The target was the damage-inducible protein DinB from Spirochaetota, or possibly one domain of it.

Target sequence: MKDCLIAMAKYNRQANEAMCVILKSADKEKIGKDCGTFYHSALGALGHIAAAEAIWLKRFASFGAYAPLEKSKTLGMEMDAIKARIAVDLSEAASLLDELDVVLLEYVEALSDAELSKTVQYKNTRGDVFEKAYWQTILHALTHGIHHRGEVSAMLDIQGIKNDFSGFTSYTY

Starting nanobody, numbered sequentially along the chain: QVQLQESGGGLVQAGGSLRLSCAVSGIIFSEYWMYWYRQAPGKQRELVAIIDDDGKPSYADSAKGRFTISRDNTKNTVYLQMDNLKPEDTAVYYCNAKDGDLGYWGQGTQVTVSS

The predicted pose of the binder on its target:
């Protein structure tokens, strides 16, 4: 279980790196163009990926004491400040996402199989309580990234921007 | 029998230059996107530069303005020209070839930048 989550977290950072390098090289007008998706543009979807990962890492910090999460200056920021940094520009959003991806991998590496089998509780923004297997919450955060990177790739395709960042096994080593 | 062989690493003083090469065999090189990554001791492997199958380069922030990726499809080789090197550029540099789900890594070449 843990080895699979580590492989996915490594992939998550590498895929985000490649995506952000491609976005920074692309025509600024094209990556900001509203393609009719829920988050509107490639840039909008990137912003959502970063914000959602920050929310999940803050939830994970409530599940126990984990040095990678406690030492993160980025996770020490309030969500409003994180969202404000994401909104500055592509460079800031990409930088913040990479900081979170590094922390996420370090955190997953610090977990034990025994911890991953336990039930954890957290609340949504409405105060509703959820109870899930620990590993399910981590897998949710990682699969969320996969889903929205697929949206970014499709929007880049529509805009005529070549991209090749989605393959999982092309990153493993 | 796919092989990616990096070369050109070494010890260089800060402000100096190095040119890395990666010779590739066992694939149709012109169909692959080529990547340079680096990994410093105790750190995660990080992306440095991409060059697509049409020869269009893209750079990570750490490389922009200092490094140049290029490819020669007649020699099945990708290059990384590294200028104005800094001690923080010290790492093992890996080349990587990708075509969708297909991916291959080289063994890496050490770059050490002394202050």
């Amino acid at each position: 279980m843990k080895d699979c989550l580590i492989a996915m977290a490594k992939y998550n950072r590498q895929a985000n790196e490649a995506m952000c390098v491609i976005l920074k090289s692309a025509d600024k007008e094209k990556i900001g163009k509203d393609c009719g998706t829920f988050y509107h543009s490639a840039l909008g979807a990137l912003g959502h990926i970063a914000a959602a990962e920050a929310i999940w890492l803050k939830r994970f910090a409530s599940f126990g004491a984990y040095a990678p999460l406690e030492k993160s200056k980025t996770l020490g920021m309030e969500m409003d400040a994180i969202k404000a940094r994401i909104a500055v520009d592509l460079s800031e959003a990409a930088s913040l996402l990479d900081e979170l991806d590094v922390v996420l991998l370090e955190y997953v590496e610090a977990l034990s199989d025994a911890e991953l089998s336990k039930t954890v509780q957290y609340k949504n923004t409405r105060g509703d309580v959820f109870e899930k297997a620990y590993w399910q919450t981590i897998l949710h955060a990682l699969t969320h990234g996969i889903h929205h990177r697929g949206e970014v790739s499709a929007m880049l395709d529509i805009q005529g921007i070549k991209n090749d960042f989605s393959g999982f096994t092309s990153y493993t080593y | 029998q796919v092989q990616l062989q990096e070369s050109g690493g070494g010890l260089v003083q800060a402000g100096g230059s190095l040119r890395l090469s990666c010779a590739v065999s066992g694939i149709i090189f012109s169909e692959y996107w080529m990547y340079w990554y680096r990994q410093a001791p105790g750190k995660q492997r990080e992306l440095v530069a991409i060059i697509d199958d049409d020869g269009k380069p893209s750079y990570a922030d750490s490389a922009k303005g200092r490094f140049t990726i290029s490819r020669d499809n007649t020699k099945n080789t990708v290059y990384l020209q590294m200028d104005n090197l800094k001690p923080e550029d010290t790492a093992v540099y890996y080349c990587n070839a990708k075509d969708g789900d297909l991916g291959y890594w080289g063994q890496g070449t050490q770059v050490t930048v002394s202050s």

All structures and binding effects here came from computation rather than measurement.

## Step 1: Position 100

Changing G to Y at position 100, in CDR3, gave a binder predicted to bind far more weakly. The glycine backbone had hydrogen-bonded to the target's D164 and S170, whereas tyrosine only grazed them. A bulky ring probably kept the loop from lying close, and the starting sequence remained the working design.

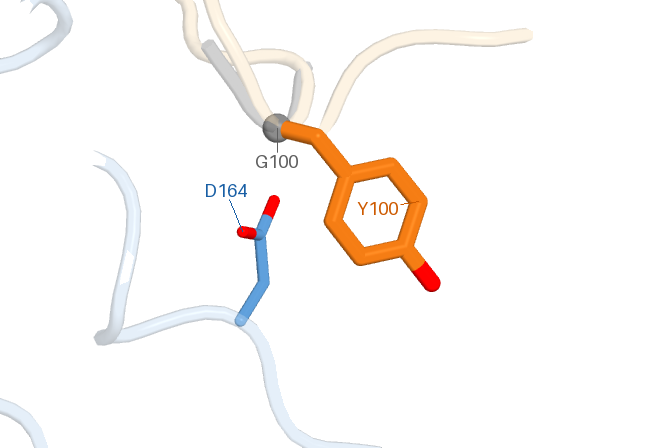
G to Y at position 100 near target D164, with the old side chain gray, the new one orange and target residues blue. Here and below, any dashes link polar atoms that lie close in one sampled model; the discussion ignores those that don't recur across predictions.

## Step 2: Position 52

For D to Y at position 52, in CDR2, the model expected binding to fall sharply. Aspartate had only brushed the target's K162, and tyrosine merely brushed K162 and I22. Elsewhere, the binder's Y35 and R45 lost hydrogen bonds, suggesting that the ring disturbed the fit. It was dropped.

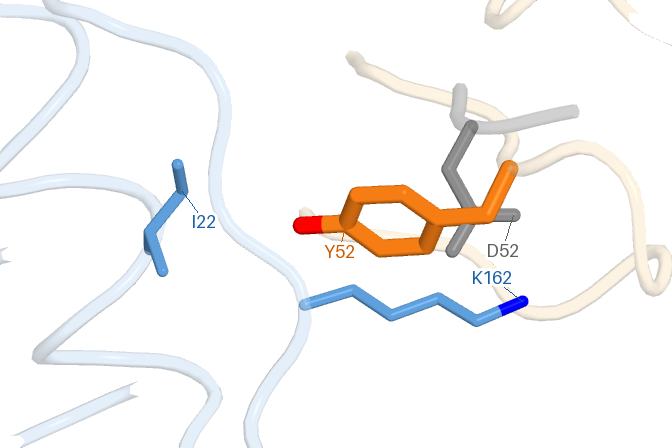
D to Y at position 52, with target I22 and K162.

## Step 3: Positions 52 and 100

Together, D to V at position 52 and G to F at position 100 made for a much worse predicted binder. The complex could not be placed reliably, so there were no new contacts to interpret. Neither mutation could be blamed alone, and neither was kept.

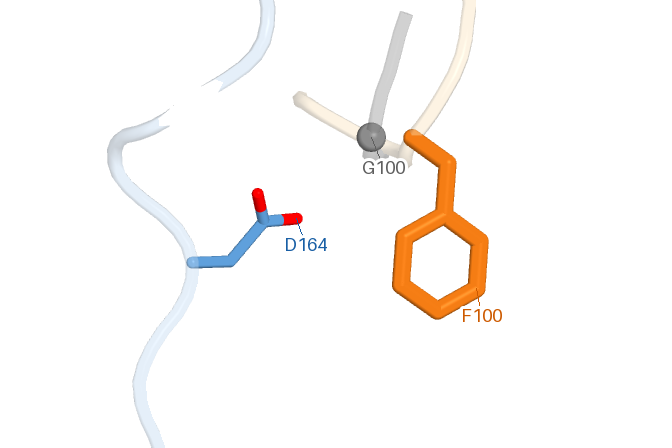
G to F at position 100, with target D164.

## Step 4: Position 102

With L to G at position 102, in CDR3, modelled binding was far weaker. Leucine had hardly met the target's S170, and glycine gained a backbone hydrogen bond to it. However, the binder's G100 lost its bonds to D164 and S170, perhaps because the more flexible loop shifted. Leucine stayed.

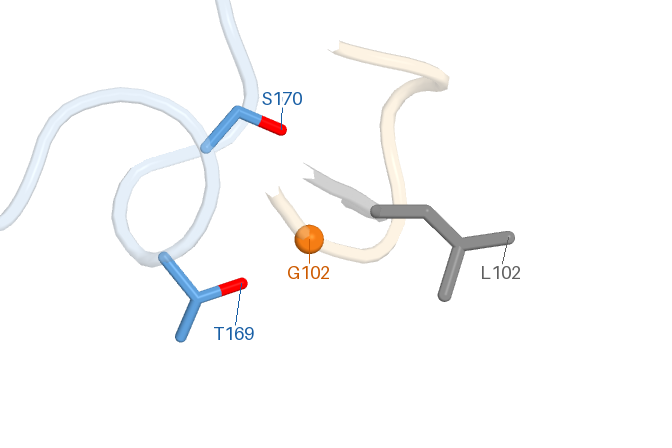
L to G at position 102, with target T169 and S170.

## Step 5: Position 58

For S to R at position 58, in CDR2, the model expected binding to rise. Serine had hydrogen-bonded to the target's S25. Arginine kept that bond and also packed against I22 and S25, so its longer reach plausibly covered more of the helix. This became the working design.

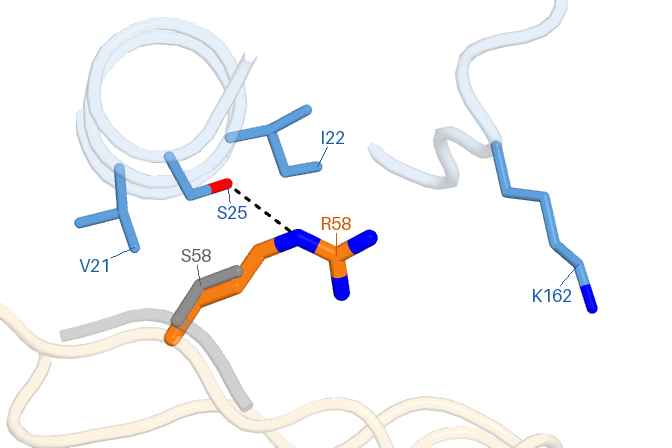
S to R at position 58, with target V21, I22, S25 and K162.

## Step 6: Position 98

Changing K to F at position 98, in CDR3, made for a much worse predicted binder, and it was discarded. Lysine had rested against the target's S170 and Y171, while phenylalanine lay against D164, G167 and S170. The binder's Q44 also lost its bonds to target R13 and V102, hinting that the rigid ring shifted the whole nanobody.

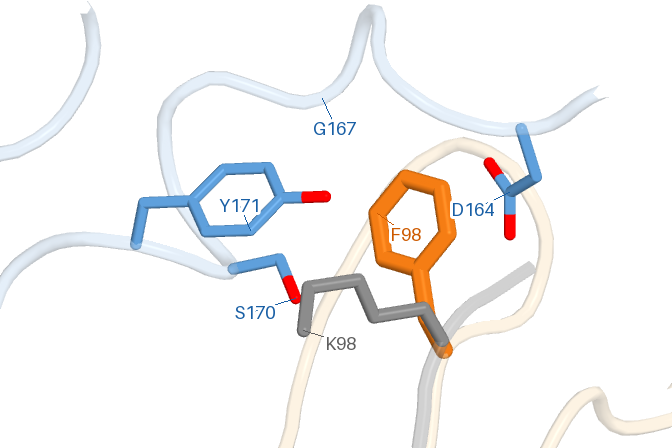
K to F at position 98, with target D164, G167, S170 and Y171.

## Step 7: Position 103

The design with G to S at position 103, in CDR3, was predicted to bind more weakly. Glycine had only skimmed the target's S170, whereas serine packed against it and bonded to its backbone. But the binder's W105 lost a bond to target Y171, and its I50 lost packing on A18. These losses apparently outweighed the gain, and glycine stayed.

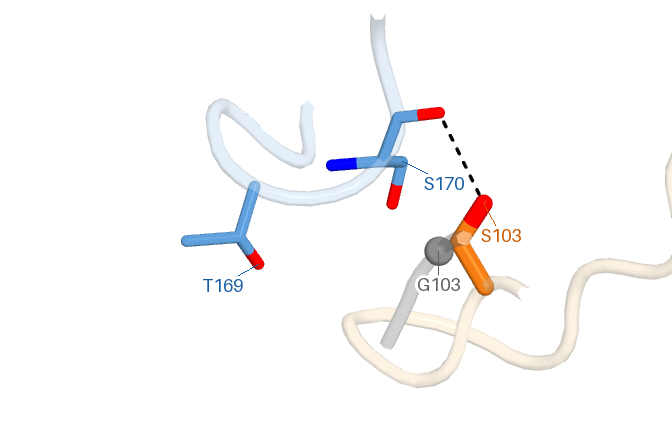
G to S at position 103, with target T169 and S170.

## Step 8: Positions 99 and 102

For D to R at position 99 with L to I at position 102, both in CDR3, the model expected binding to rise. Aspartate had sat near the target's like-charged D164, which arginine touched only lightly. Isoleucine, like leucine, just brushed S170. Relief of repulsion was a plausible explanation, though the mutations were not tested separately. Both joined the working design.

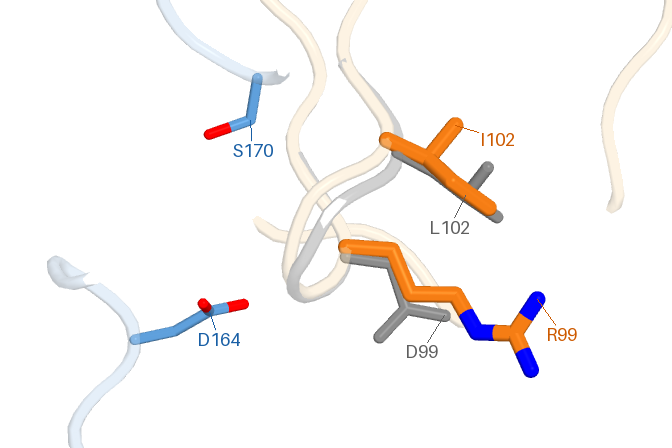
D to R at position 99 and L to I at position 102, with target D164 and S170.

## Step 9: Position 96

Changing N to P at position 96, at the base of CDR3, made for a better predicted binder and was carried forward. Asparagine had grazed the target's S170, and proline made no lasting contact. Instead, the binder's R45 and W105 gained contacts with target T172 and S170 while giving up others with Y173 and Y171, and G100 lost its bond to S170. Proline restricts the backbone and may have settled the loop into a better fit.

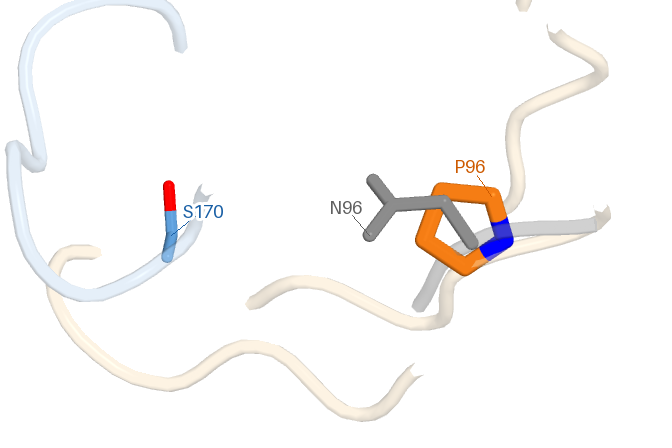
N to P at position 96, with target S170.

## Step 10: Position 103

With G to T at position 103, modelled binding was far weaker. Unlike glycine, threonine packed against and hydrogen-bonded to the target's S170, and the binder's K98 gained a salt bridge to D164. Yet framework residues Q44 and R45 lost bonds to target V102 and R13. The local gains seemed to cost the wider fit, and threonine was dropped.

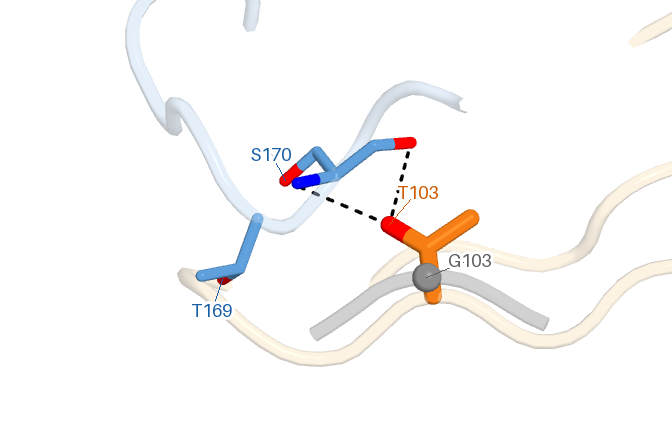
G to T at position 103, with target T169 and S170.

## Step 11: Positions 58 and 99

For R to S at position 58 with R to N at position 99, the model expected binding to fall. Serine kept the bond to the target's S25 but lost arginine's packing, consistent with step 5. Asparagine, like arginine, only brushed D164, and its share of the decline was unclear. Both arginines stayed.

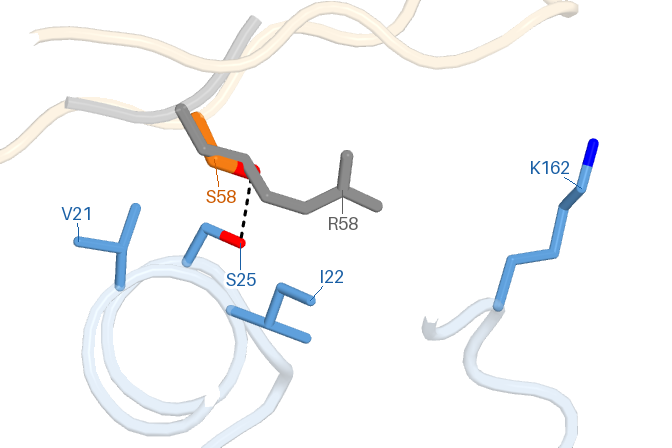
R to S at position 58, with target V21, I22, S25 and K162.

## Step 12: Positions 33 and 98

Combining W to V at position 33, in CDR1, with K to Q at position 98 made for a much worse predicted binder. Tryptophan had covered the target's I22, K162, N163 and D164, none of which valine held. Glutamine bonded to S170 but lacked lysine's packing on Y171. Either loss could have mattered, and neither mutation was kept.

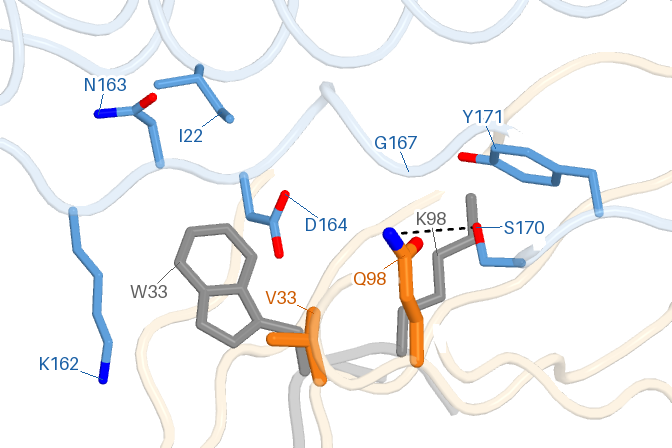
W to V at position 33 and K to Q at position 98, with target I22, K162 to D164, S170 and Y171.

## Step 13: Positions 54 and 99

The design with D to R at position 54, in CDR2, and R to T at position 99 was predicted to bind far more weakly. A salt bridge to the target's K162 gave way to two neighboring positive charges, while position 99 still only grazed D164. The charge reversal was the likelier cause, and the pair was discarded.

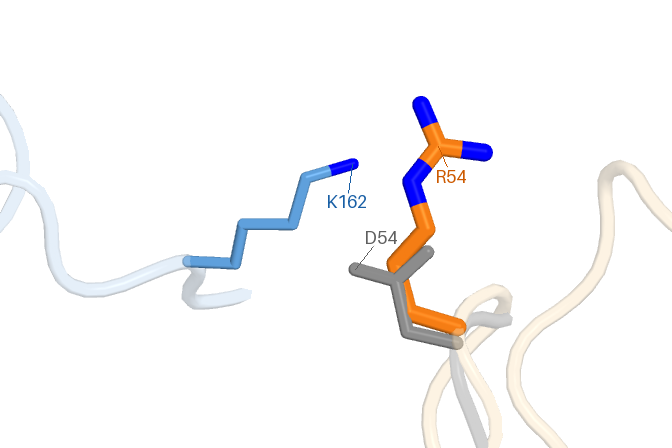
D to R at position 54, with target K162.

## Step 14: Position 103

For G to S at position 103, now in the updated working design, the model expected binding to fall sharply. Serine again engaged the target's S170 more closely than glycine, but the binder's Q44 lost its hold on target V102 and L105. Even a small side chain here appeared to unsettle distant contacts, so glycine stayed.

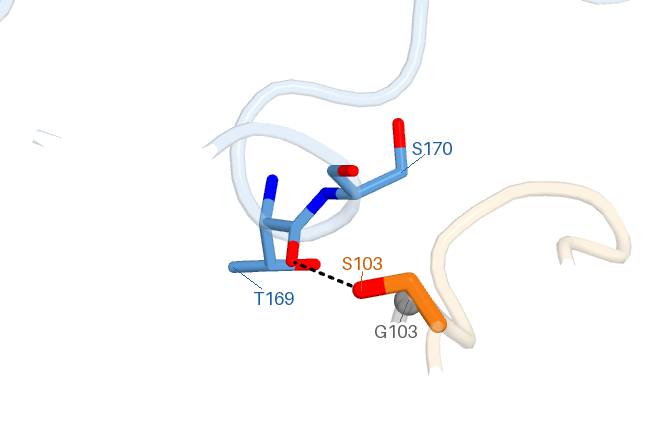
G to S at position 103, with target T169 and S170.

## Step 15: Position 54

Changing D to Y at position 54 made for a worse predicted binder. Tyrosine packed against the target's K162 but could not replace the salt bridge, and the binder's Q44 lost bonds to target R13 and V102. As in step 13, a negative charge seemed to suit this spot, and aspartate was retained.

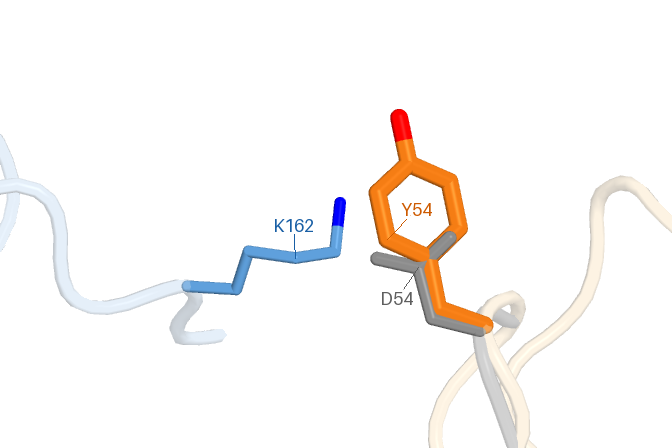
D to Y at position 54, with target K162.

## Step 16: Positions 99 and 100

With R to E at position 99 and G to L at position 100, modelled binding was far weaker. Glutamate, like arginine, hardly touched the target's D164, but leucine lost glycine's backbone bond to it. This echoed step 1, although the added negative charge may also have contributed. Both were dropped.

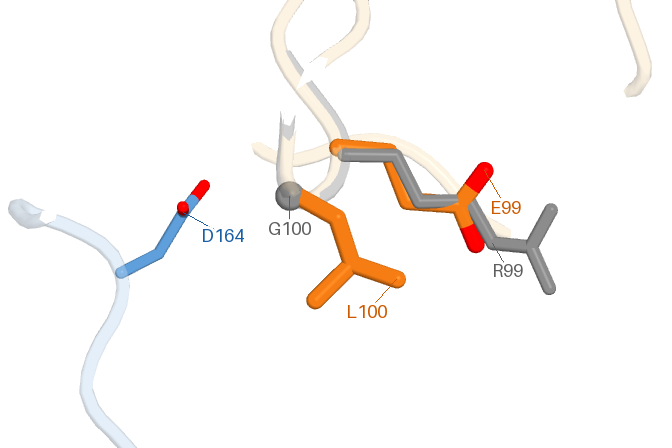
R to E at position 99 and G to L at position 100, with target D164.

## Step 17: Position 58

For R to G at position 58, the model expected binding to hold about level. Glycine lost arginine's packing and hydrogen bond, only grazing the target's V21 and S25. The binder's K56, however, gained packing and a hydrogen bond at S25, perhaps compensating in a way not seen with serine. The working design kept arginine.

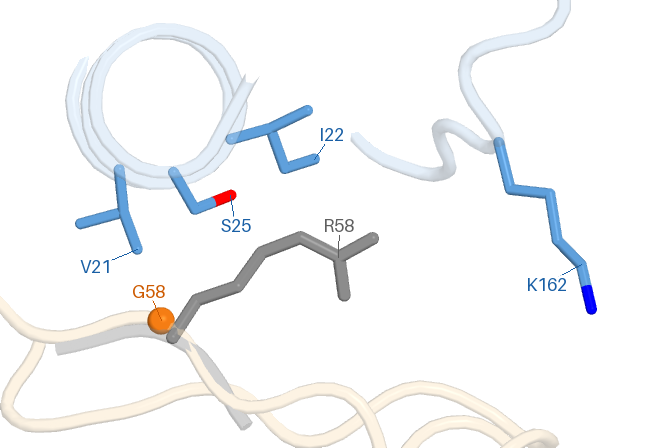
R to G at position 58, with target V21, I22, S25 and K162.

## The final design

The best design came from step 9 and was predicted to bind far better than the start, with a confidently modelled interface. It carried S to R at position 58, N to P at position 96, D to R at position 99 and L to I at position 102.

Final sequence: QVQLQESGGGLVQAGGSLRLSCAVSGIIFSEYWMYWYRQAPGKQRELVAIIDDDGKPRYADSAKGRFTISRDNTKNTVYLQMDNLKPEDTAVYYCPAKRGDIGYWGQGTQVTVSS

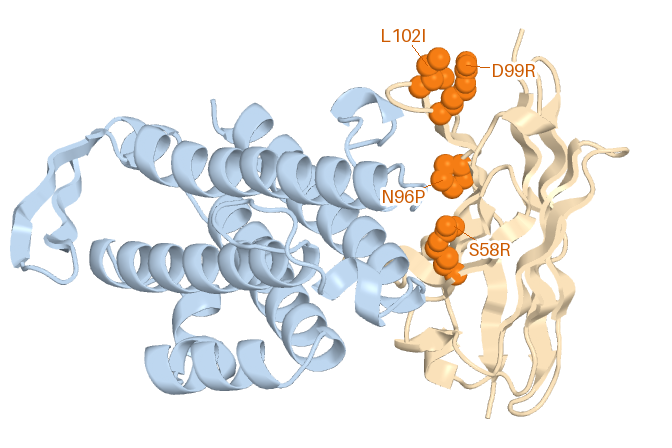
The final complex, with the target pale blue, the binder pale orange and the side chains that differ from the start as orange spheres.

## What this target wants

Along the target's helices, the predictions favored a binder with polar Q44 and R45 at R13, hydrophobic L47 and I50 against A18 and V21, and acidic D61 beside K24. These were never mutated, but Q44 often lost contacts in weaker designs. At binder position 58, arginine beat serine, though glycine did about as well.

Along the target's loop from K162 to T172, the favored binder had aromatic W33, Y35 and W105, acidic D53 and D54 facing K162, and a long, flexible K98. Its CDR3 had proline at 96 and glycine at 100 and 103, with arginine at 99 and isoleucine at 102 supported only as a pair.

The predictions argued against side chains at 100 or 103, rings at 52 or 98, glycine at 102, removing the negative charge at 54 and, less certainly, an acid at 99. A new hydrogen bond to the target's S170 was a poor trade when established contacts elsewhere gave way, unless the wider interface found new ones to replace them.